Student: The target is the putative anti-sigma-YlaC factor YlaD from Streptomyces, possibly just one domain of it: MGDMLSIARAEIRRRDWAAIRCGCGLPASHLLDGLMEDVLTCAPAALAAMDKHAFEGPFLRDPAPAVAAVALGMLADGLTPRQASDVLWLMLQLAAGEGGDEDPDSSSLYARTFRVLRGGLTLVYREFLNNPWGSQEARELLEILEVDQSKHAFYEKFLRSTF

The starting design is a 75-residue minibinder: MKNLKLDKYSDESFERNFNFVKSVVDMGAPKLSPAFLKMFKNRYEQLFGDVPDEELSPEVLEFKDLMLAVIEKHQ

Co-folded model of the target and the binder:
């Protein structure tokens, strides 16, 4: 009964955070206590405070792909609509950063972050359809991440017709 | 009262957005990606597109002015 497994915890544990340089200059392992607290409390407080760490203004920093994966894990584990909107906001900052016109198949920081976020498109669509607090962030994420424009257009129309 | 269109923002969410926009202005990047700029323009219209300035607190008006500075610089 109390043995649920967390995707966010798994995404935290499968990376060597000490090998990642945080935007603040420290090894990214200094982020772990906050991220684990977010998982344990089901509340994305540390994820919402990634400015200067995973991104800085329009620029991504080295933790961005890892943080994107943890954000998707939190979203998949289940959050309130208001909490999910905070995670979608973070995801949008990561998706919209400098490098947004690069080849999405490259090994660049942006391209790696982009590919991680694309892995969560189903979750983004779920929030787009169902989350009144996060639907705008989700819509903007889909404009960046969804390459299948007919699918994207269908879901925009579907939302308007399911009243 | 801060801003009716910002009602969905908690105090923490507003502060986070304010600080992010201020960081974008302060860093003075010569170029922003089209996706980043579109995000700013969309957010600006969502928050302020049809809200008169007299309905905005000074703090919220400062936030609006920072967003506008980014948009105007990068058009």
């Amino acid at each position: 009964m109390g043995d649920m497994l967390s995707i966010a915890r798994a995404e935290i544990r499968r990376r060597d955070w000490a090998a990642i340089r945080c935007g603040c200059g420290l090894p990214a392992s200094h982020l772990l206590d906050g991220l684990m607290e977010d998982v344990l409390t089901c509340a994305p407080a540390a994820l919402a405070a990634m400015d200067k760490h995973a991104f800085e203004g329009p620029f991504l920093r080295d933790p961005a792909p890892a943080v994107a994966a943890v954000a998707l894990g939190m979203l998949a584990d289940g959050l309130t609509p208001r909490q999910a909107s905070d995670v979608l906001w973070l995801m949008l900052q990561l998706a919209a950063g400098e490098g947004g016109d690069e080849d999405p198949d490259s090994s660049s920081l942006y391209a790696r972050t982009f590919r991680v976020l694309r892995g969560g498109l189903t979750l983004v669509y779920r929030e787009f359809l169902n989350n009144p607090w996060g639907s705008q962030e989700a819509r903007e994420l889909l404009e960046i991440l969804e390459v299948d424009q007919s699918k994207h257009a269908f879901y925009e129309k579907f939302l308007r017709s399911t009243f | 009262m801060k801003n009716l269109k910002l009602d969905k923002y908690s105090d923490e969410s507003f502060e986070r957005n304010f600080n992010f926009v201020k960081s974008v202005v302060d860093m003075g990047a010569p170029k922003l990606s089209p996706a980043f700029l579109k995000m700013f323009k969309n957010r600006y219209e969502q928050l302020f597109g049809d809200v008169p300035d007299e309905e905005l607190s000074p703090e919220v008006l400062e936030f609006k002015d920072l967003m506008l500075a980014v948009i105007e610089k990068h058009q």

How does it sit?

Tutor: Two helices do most of the touching. Binder helix 1 sets F20 against target F55, G57, W89 and Q93, while its R16 pairs with target D86. Helix 2 lays F36 and M39 across target P58, L92 and A96, and reaches the acidic E137, E140 and E143. All structures and outcomes here are model predictions, plausible but untested by experiment.

Student: The first round is F36->L, in helix 2. What happens?

Tutor: Predicted binding is unchanged. The smaller leucine still reaches target P58 and A96, though not G57. The starting design remains the parent, the best so far, on which the next edit is made.

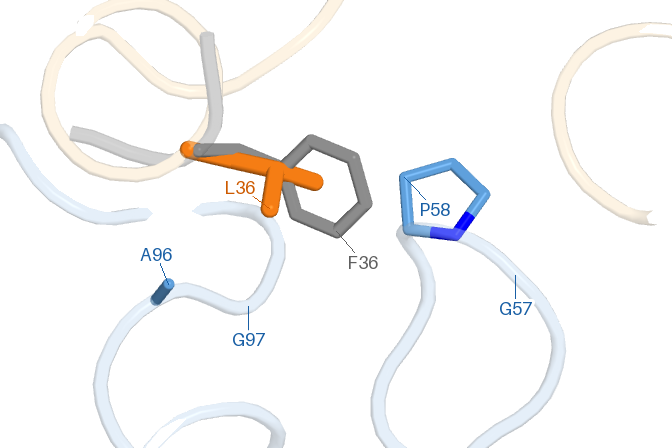
F36->L near target G57, P58 and A96, with the old side chain gray, the new one orange and target residues blue. Each close-up shows one of several predicted models, with close polar atoms joined by dashes; the discussion ignores those that don't recur across predictions.

Student: And R43->Q, further along that helix?

Tutor: Predicted affinity rises, and this becomes the parent. Arginine's salt bridges to target E137 and E140 disappear, and glutamine only grazes W89, L92, Q93 and E140. Binder S33 gains a backbone hydrogen bond with target E98, so the helix may settle better without the bulky arginine.

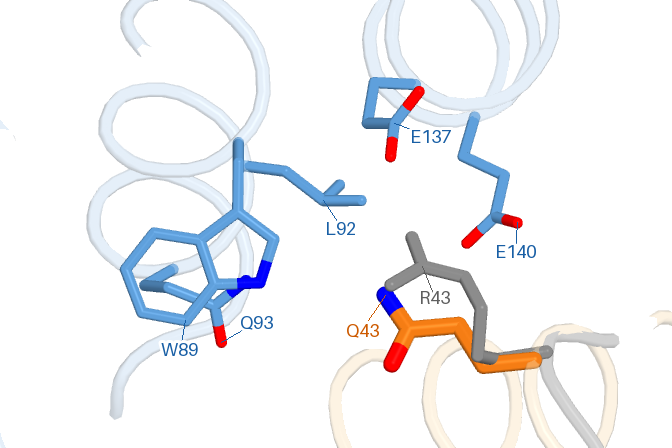
R43->Q among target W89, L92, Q93, E137 and E140.

Student: What about its neighbor, N42->D?

Tutor: That is predicted to weaken binding. Asparagine rests against target E140, whereas aspartate puts a negative charge near both E140 and E143, which probably repel it.

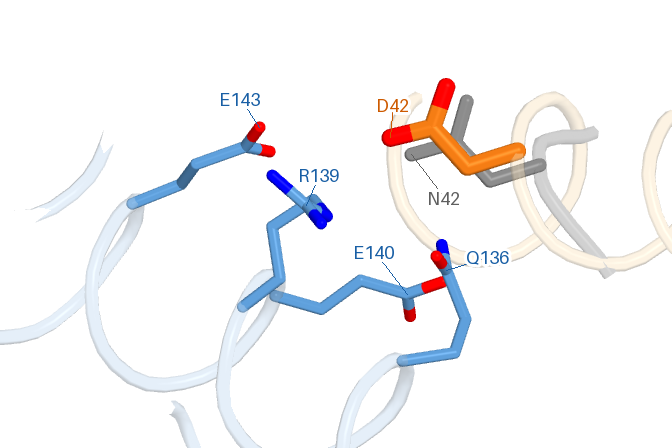
N42->D beside target E140 and E143.

Student: Next is K8->H/N17->Q, in the opening loop and helix 1.

Tutor: Predicted binding is improved, and both edits are kept. Histidine stays against target W133 but loses lysine's bonds to R82 and E137. Glutamine still leans on target W89, without asparagine's hydrogen bond. Binder R16 gains a hydrogen bond to the target A48 backbone, but these contacts hardly explain the gain, and neither edit can be credited alone.

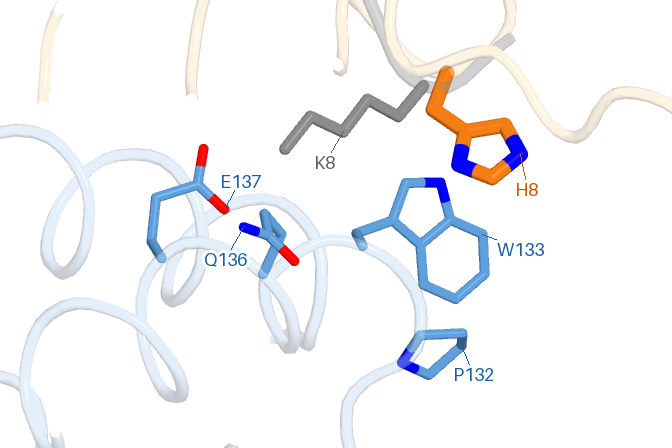
K8->H near target W133 and E137.

Student: How does M39->F do in helix 2?

Tutor: Predicted affinity falls. The ring keeps target L92 and A96 but loses Q93, and binder R16 slips off W89. Flexible methionine probably fits this surface better than a rigid ring.

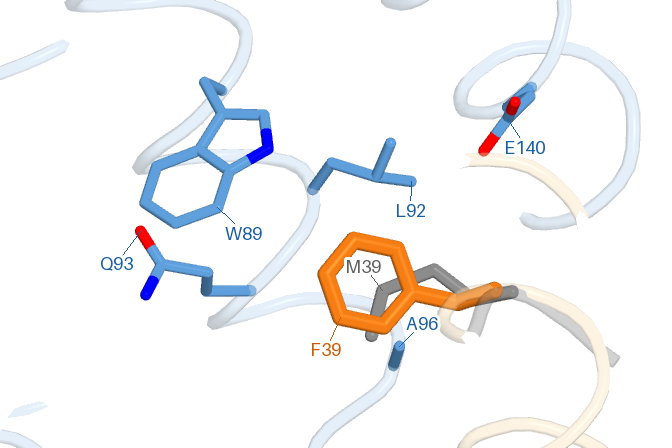
M39->F among target L92, Q93 and A96.

Student: And S13->M, in helix 1?

Tutor: It is inferior by the score. Serine hydrogen-bonds to target D86, while methionine has no hydroxyl to offer and merely brushes S85.

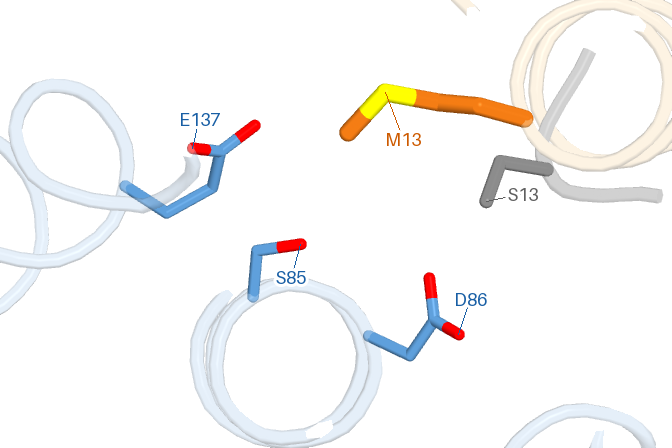
S13->M near target S85 and D86.

Student: What of A29->N/S33->R, in the loop between the helices?

Tutor: Predicted binding is reduced. Arginine looks well connected, hydrogen-bonding to target Y110 and the A95 and A96 backbone, and pairing with E102. However, serine's backbone bond with E98 goes, and asparagine loses alanine's contact with target F59. Either edit could be responsible.

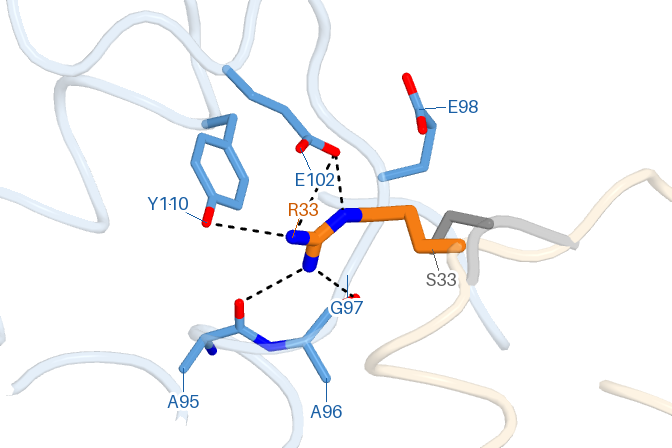
S33->R near target A95, A96, E98, E102 and Y110.

Student: Back in the opening loop, H8->N?

Tutor: Predicted affinity holds steady, so the parent stays. Asparagine also lies against target W133 and restores a backbone hydrogen bond with R82. A ring seems unnecessary here.

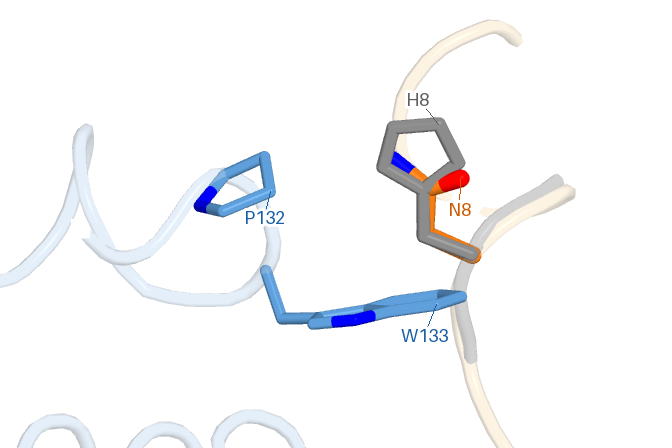
H8->N beside target P132 and W133.

Student: What does S13->F do?

Tutor: It is predicted to weaken binding. Phenylalanine only skims target D86. Like methionine, it gives up the hydrogen bond, suggesting that this acidic spot prefers a small polar partner.

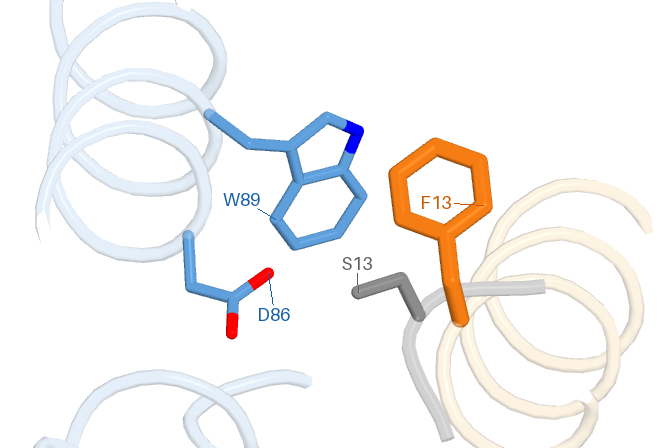
S13->F near target D86 and W89.

Student: Now Q17->E/F20->L, both in helix 1.

Tutor: Predicted affinity falls sharply. Glutamate adds a hydrogen bond to target W89, but leucine holds only F55 and W89, letting go of G57 and Q93. Binder S13 and R16 lose hydrogen bonds too. The missing ring is a plausible cause, though the new negative charge may contribute.

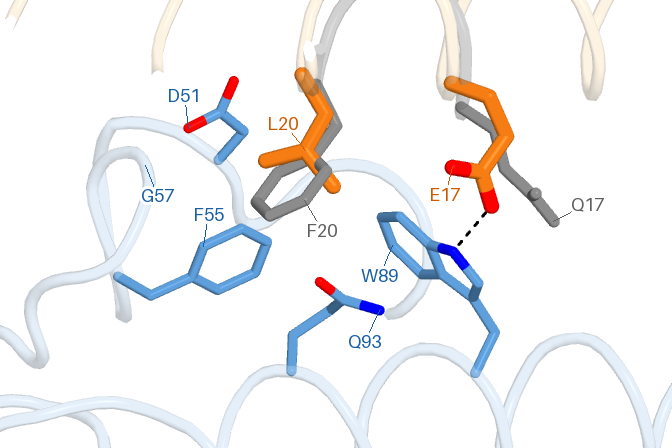
Q17->E/F20->L with target F55, G57, W89 and Q93.

Student: And S23->T/A35->T, one in each helix?

Tutor: The pair is superior by the score and becomes the parent. T23 keeps serine's hydrogen bond to target D51 and also nestles against K52, E56 and G57. T35 meets target A96 and I144, where alanine scarcely reached A96. The slightly larger side chains probably fill gaps, though their shares cannot be separated.

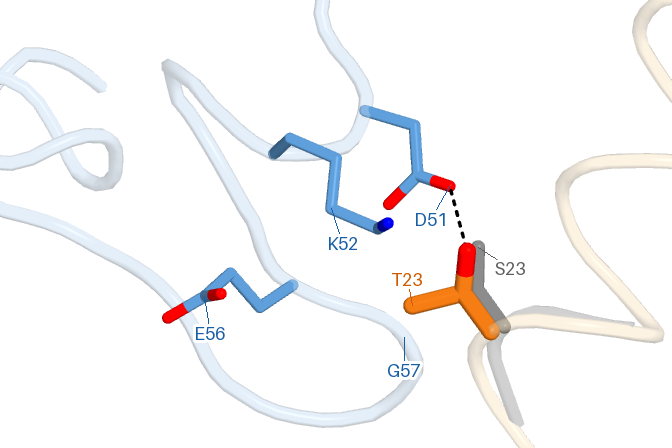
S23->T beside target D51, K52, E56 and G57.

Student: What does F36->L do on this parent?

Tutor: Predicted binding is greatly reduced. Leucine again keeps target P58 and A96 and loses G57, but now binder T23 also parts from D51, and Q17 shifts on W89. The local contacts don't explain the contrast with the first round. An edit tolerated in one parent can be costly in another.

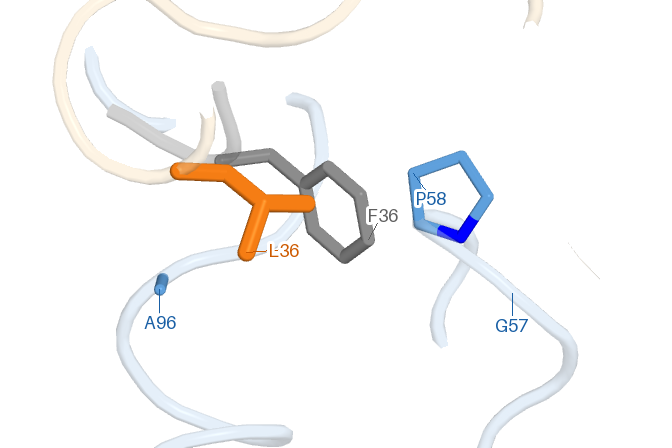
F36->L near target G57, P58 and A96.

Student: How about A29->Y/M39->Q?

Tutor: Predicted affinity drops steeply, and the binder has no reliable placement, so new contacts cannot be read. In the parent, A29 touches target F59, and M39 covers L92, Q93 and A96. Crowding the loop or putting an amide on that largely nonpolar patch could each do harm.

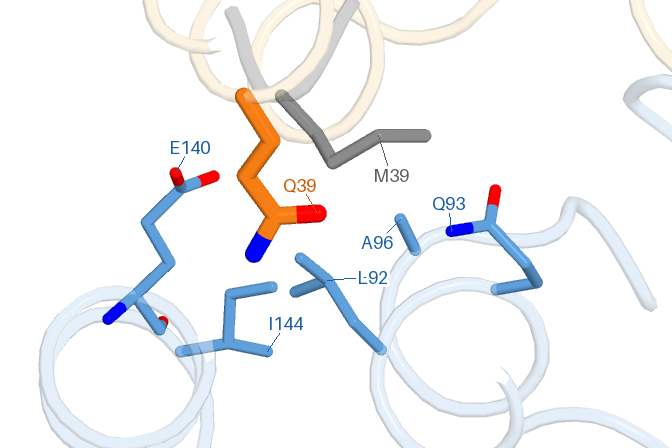
M39->Q near target L92, Q93 and A96, with the variant laid onto the parent's pose.

Student: Then Q46->Y, late in helix 2?

Tutor: This is predicted to strengthen binding and is carried forward. Both residues lie against target Q136, where the ring may offer a broader surface. Binder N42 gains a hydrogen bond to E143 and Q43 settles against L92 and E140, although T23 leaves D51 and F36 leaves G57.

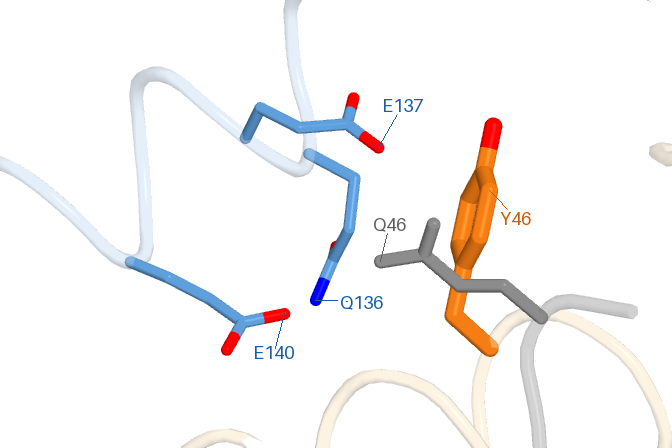
Q46->Y near target Q136, E137 and E140.

Student: What about reversing a charge with K38->E?

Tutor: Predicted binding is unchanged, and the parent stays. Lysine hardly reaches target E143 in this parent, and glutamate finds no lasting partner. Binder N42 loses its bond to E143 at no evident cost.

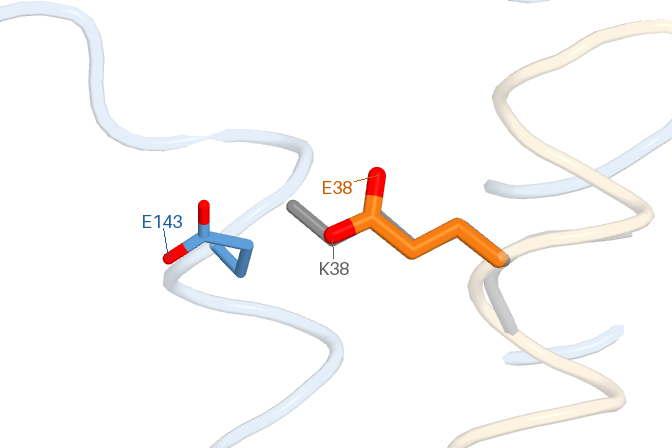
K38->E near target E143.

Student: And S10->R/F36->H, in the opening loop and helix 2?

Tutor: The pair is far inferior by the score. Serine grazes target R82, while arginine makes no stable contact. Histidine keeps P58 and A96 and hydrogen-bonds to the A96 backbone, but binder A29 loses F59 and M39 loses A96. A polar ring may suit this nonpolar spot poorly, though R10 could share the blame.

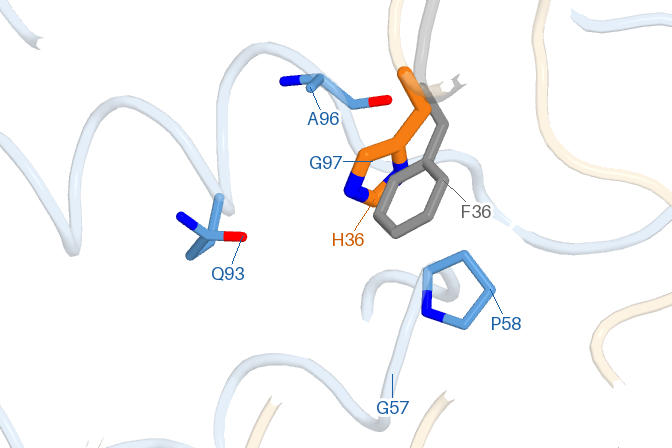
F36->H near target G57, P58 and A96.

Student: What comes of F20->L/L32->E?

Tutor: Predicted affinity falls a long way. L20 loses target Q93, and glutamate in the connecting loop abandons leucine's contact with P58. Binder S33 also comes away from E98. Both pairs containing F20->L fare badly, which points toward the ring without isolating it.

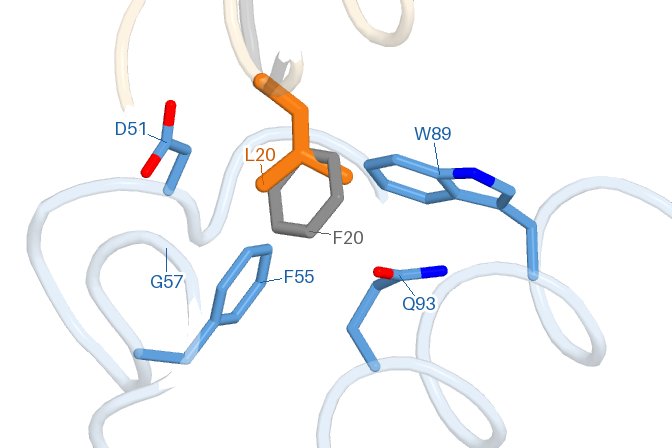
F20->L among target F55, G57, W89 and Q93.

Student: And Q17->R/S33->D?

Tutor: Predicted binding stays level, so neither is kept. Arginine stays on target W89 and adds salt bridges to D86 and E137. Aspartate retains the backbone bond with E98 but brings like charges together. The effects may cancel, or both may be small.

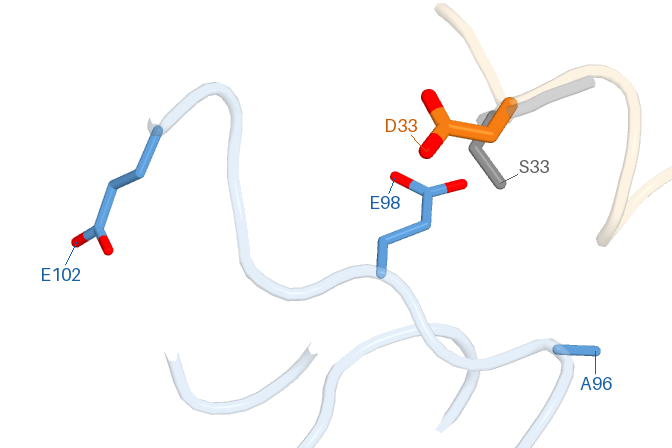
S33->D near target A96, E98 and E102.

Student: Which design is best overall?

Tutor: The one carrying K8->H/N17->Q/S23->T/A35->T/R43->Q/Q46->Y. Its predicted binding is greatly improved over the start, and its interface is modelled with confidence.

Its sequence is: MKNLKLDHYSDESFERQFNFVKTVVDMGAPKLSPTFLKMFKNQYEYLFGDVPDEELSPEVLEFKDLMLAVIEKHQ

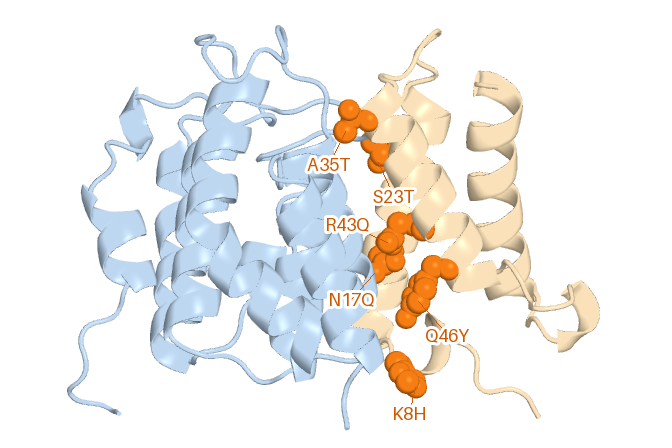
The whole final complex, with the target pale blue, the binder pale orange and side chains that differ from the start as orange spheres.

Student: So what does this target want from a binder?

Tutor: The predictions favor a nonpolar center: phenylalanine at binder position 20 against target F55, G57, W89 and Q93, phenylalanine at 36 over P58 and A96, and flexible methionine at 39 over L92 and A96. A29 and L32 extend that surface to target F59 and P58, though each is changed only alongside another edit.

Around the center, they favor small, polar S13 facing target D86, threonines at 23 and 35 as a pair, neutral glutamine at 43, and tyrosine at 46 against target Q136. H8 with Q17 suits target W133 and W89, and asparagine serves about equally at 8. Binder R16 keeps its salt bridge to D86, but is never varied.

They disfavor large nonpolar groups at 13, phenylalanine at 39, a negative charge at 42 beside target E140 and E143, and replacing either central phenylalanine. Extra salt bridges and hydrogen bonds alone are a poor guide to predicted affinity here.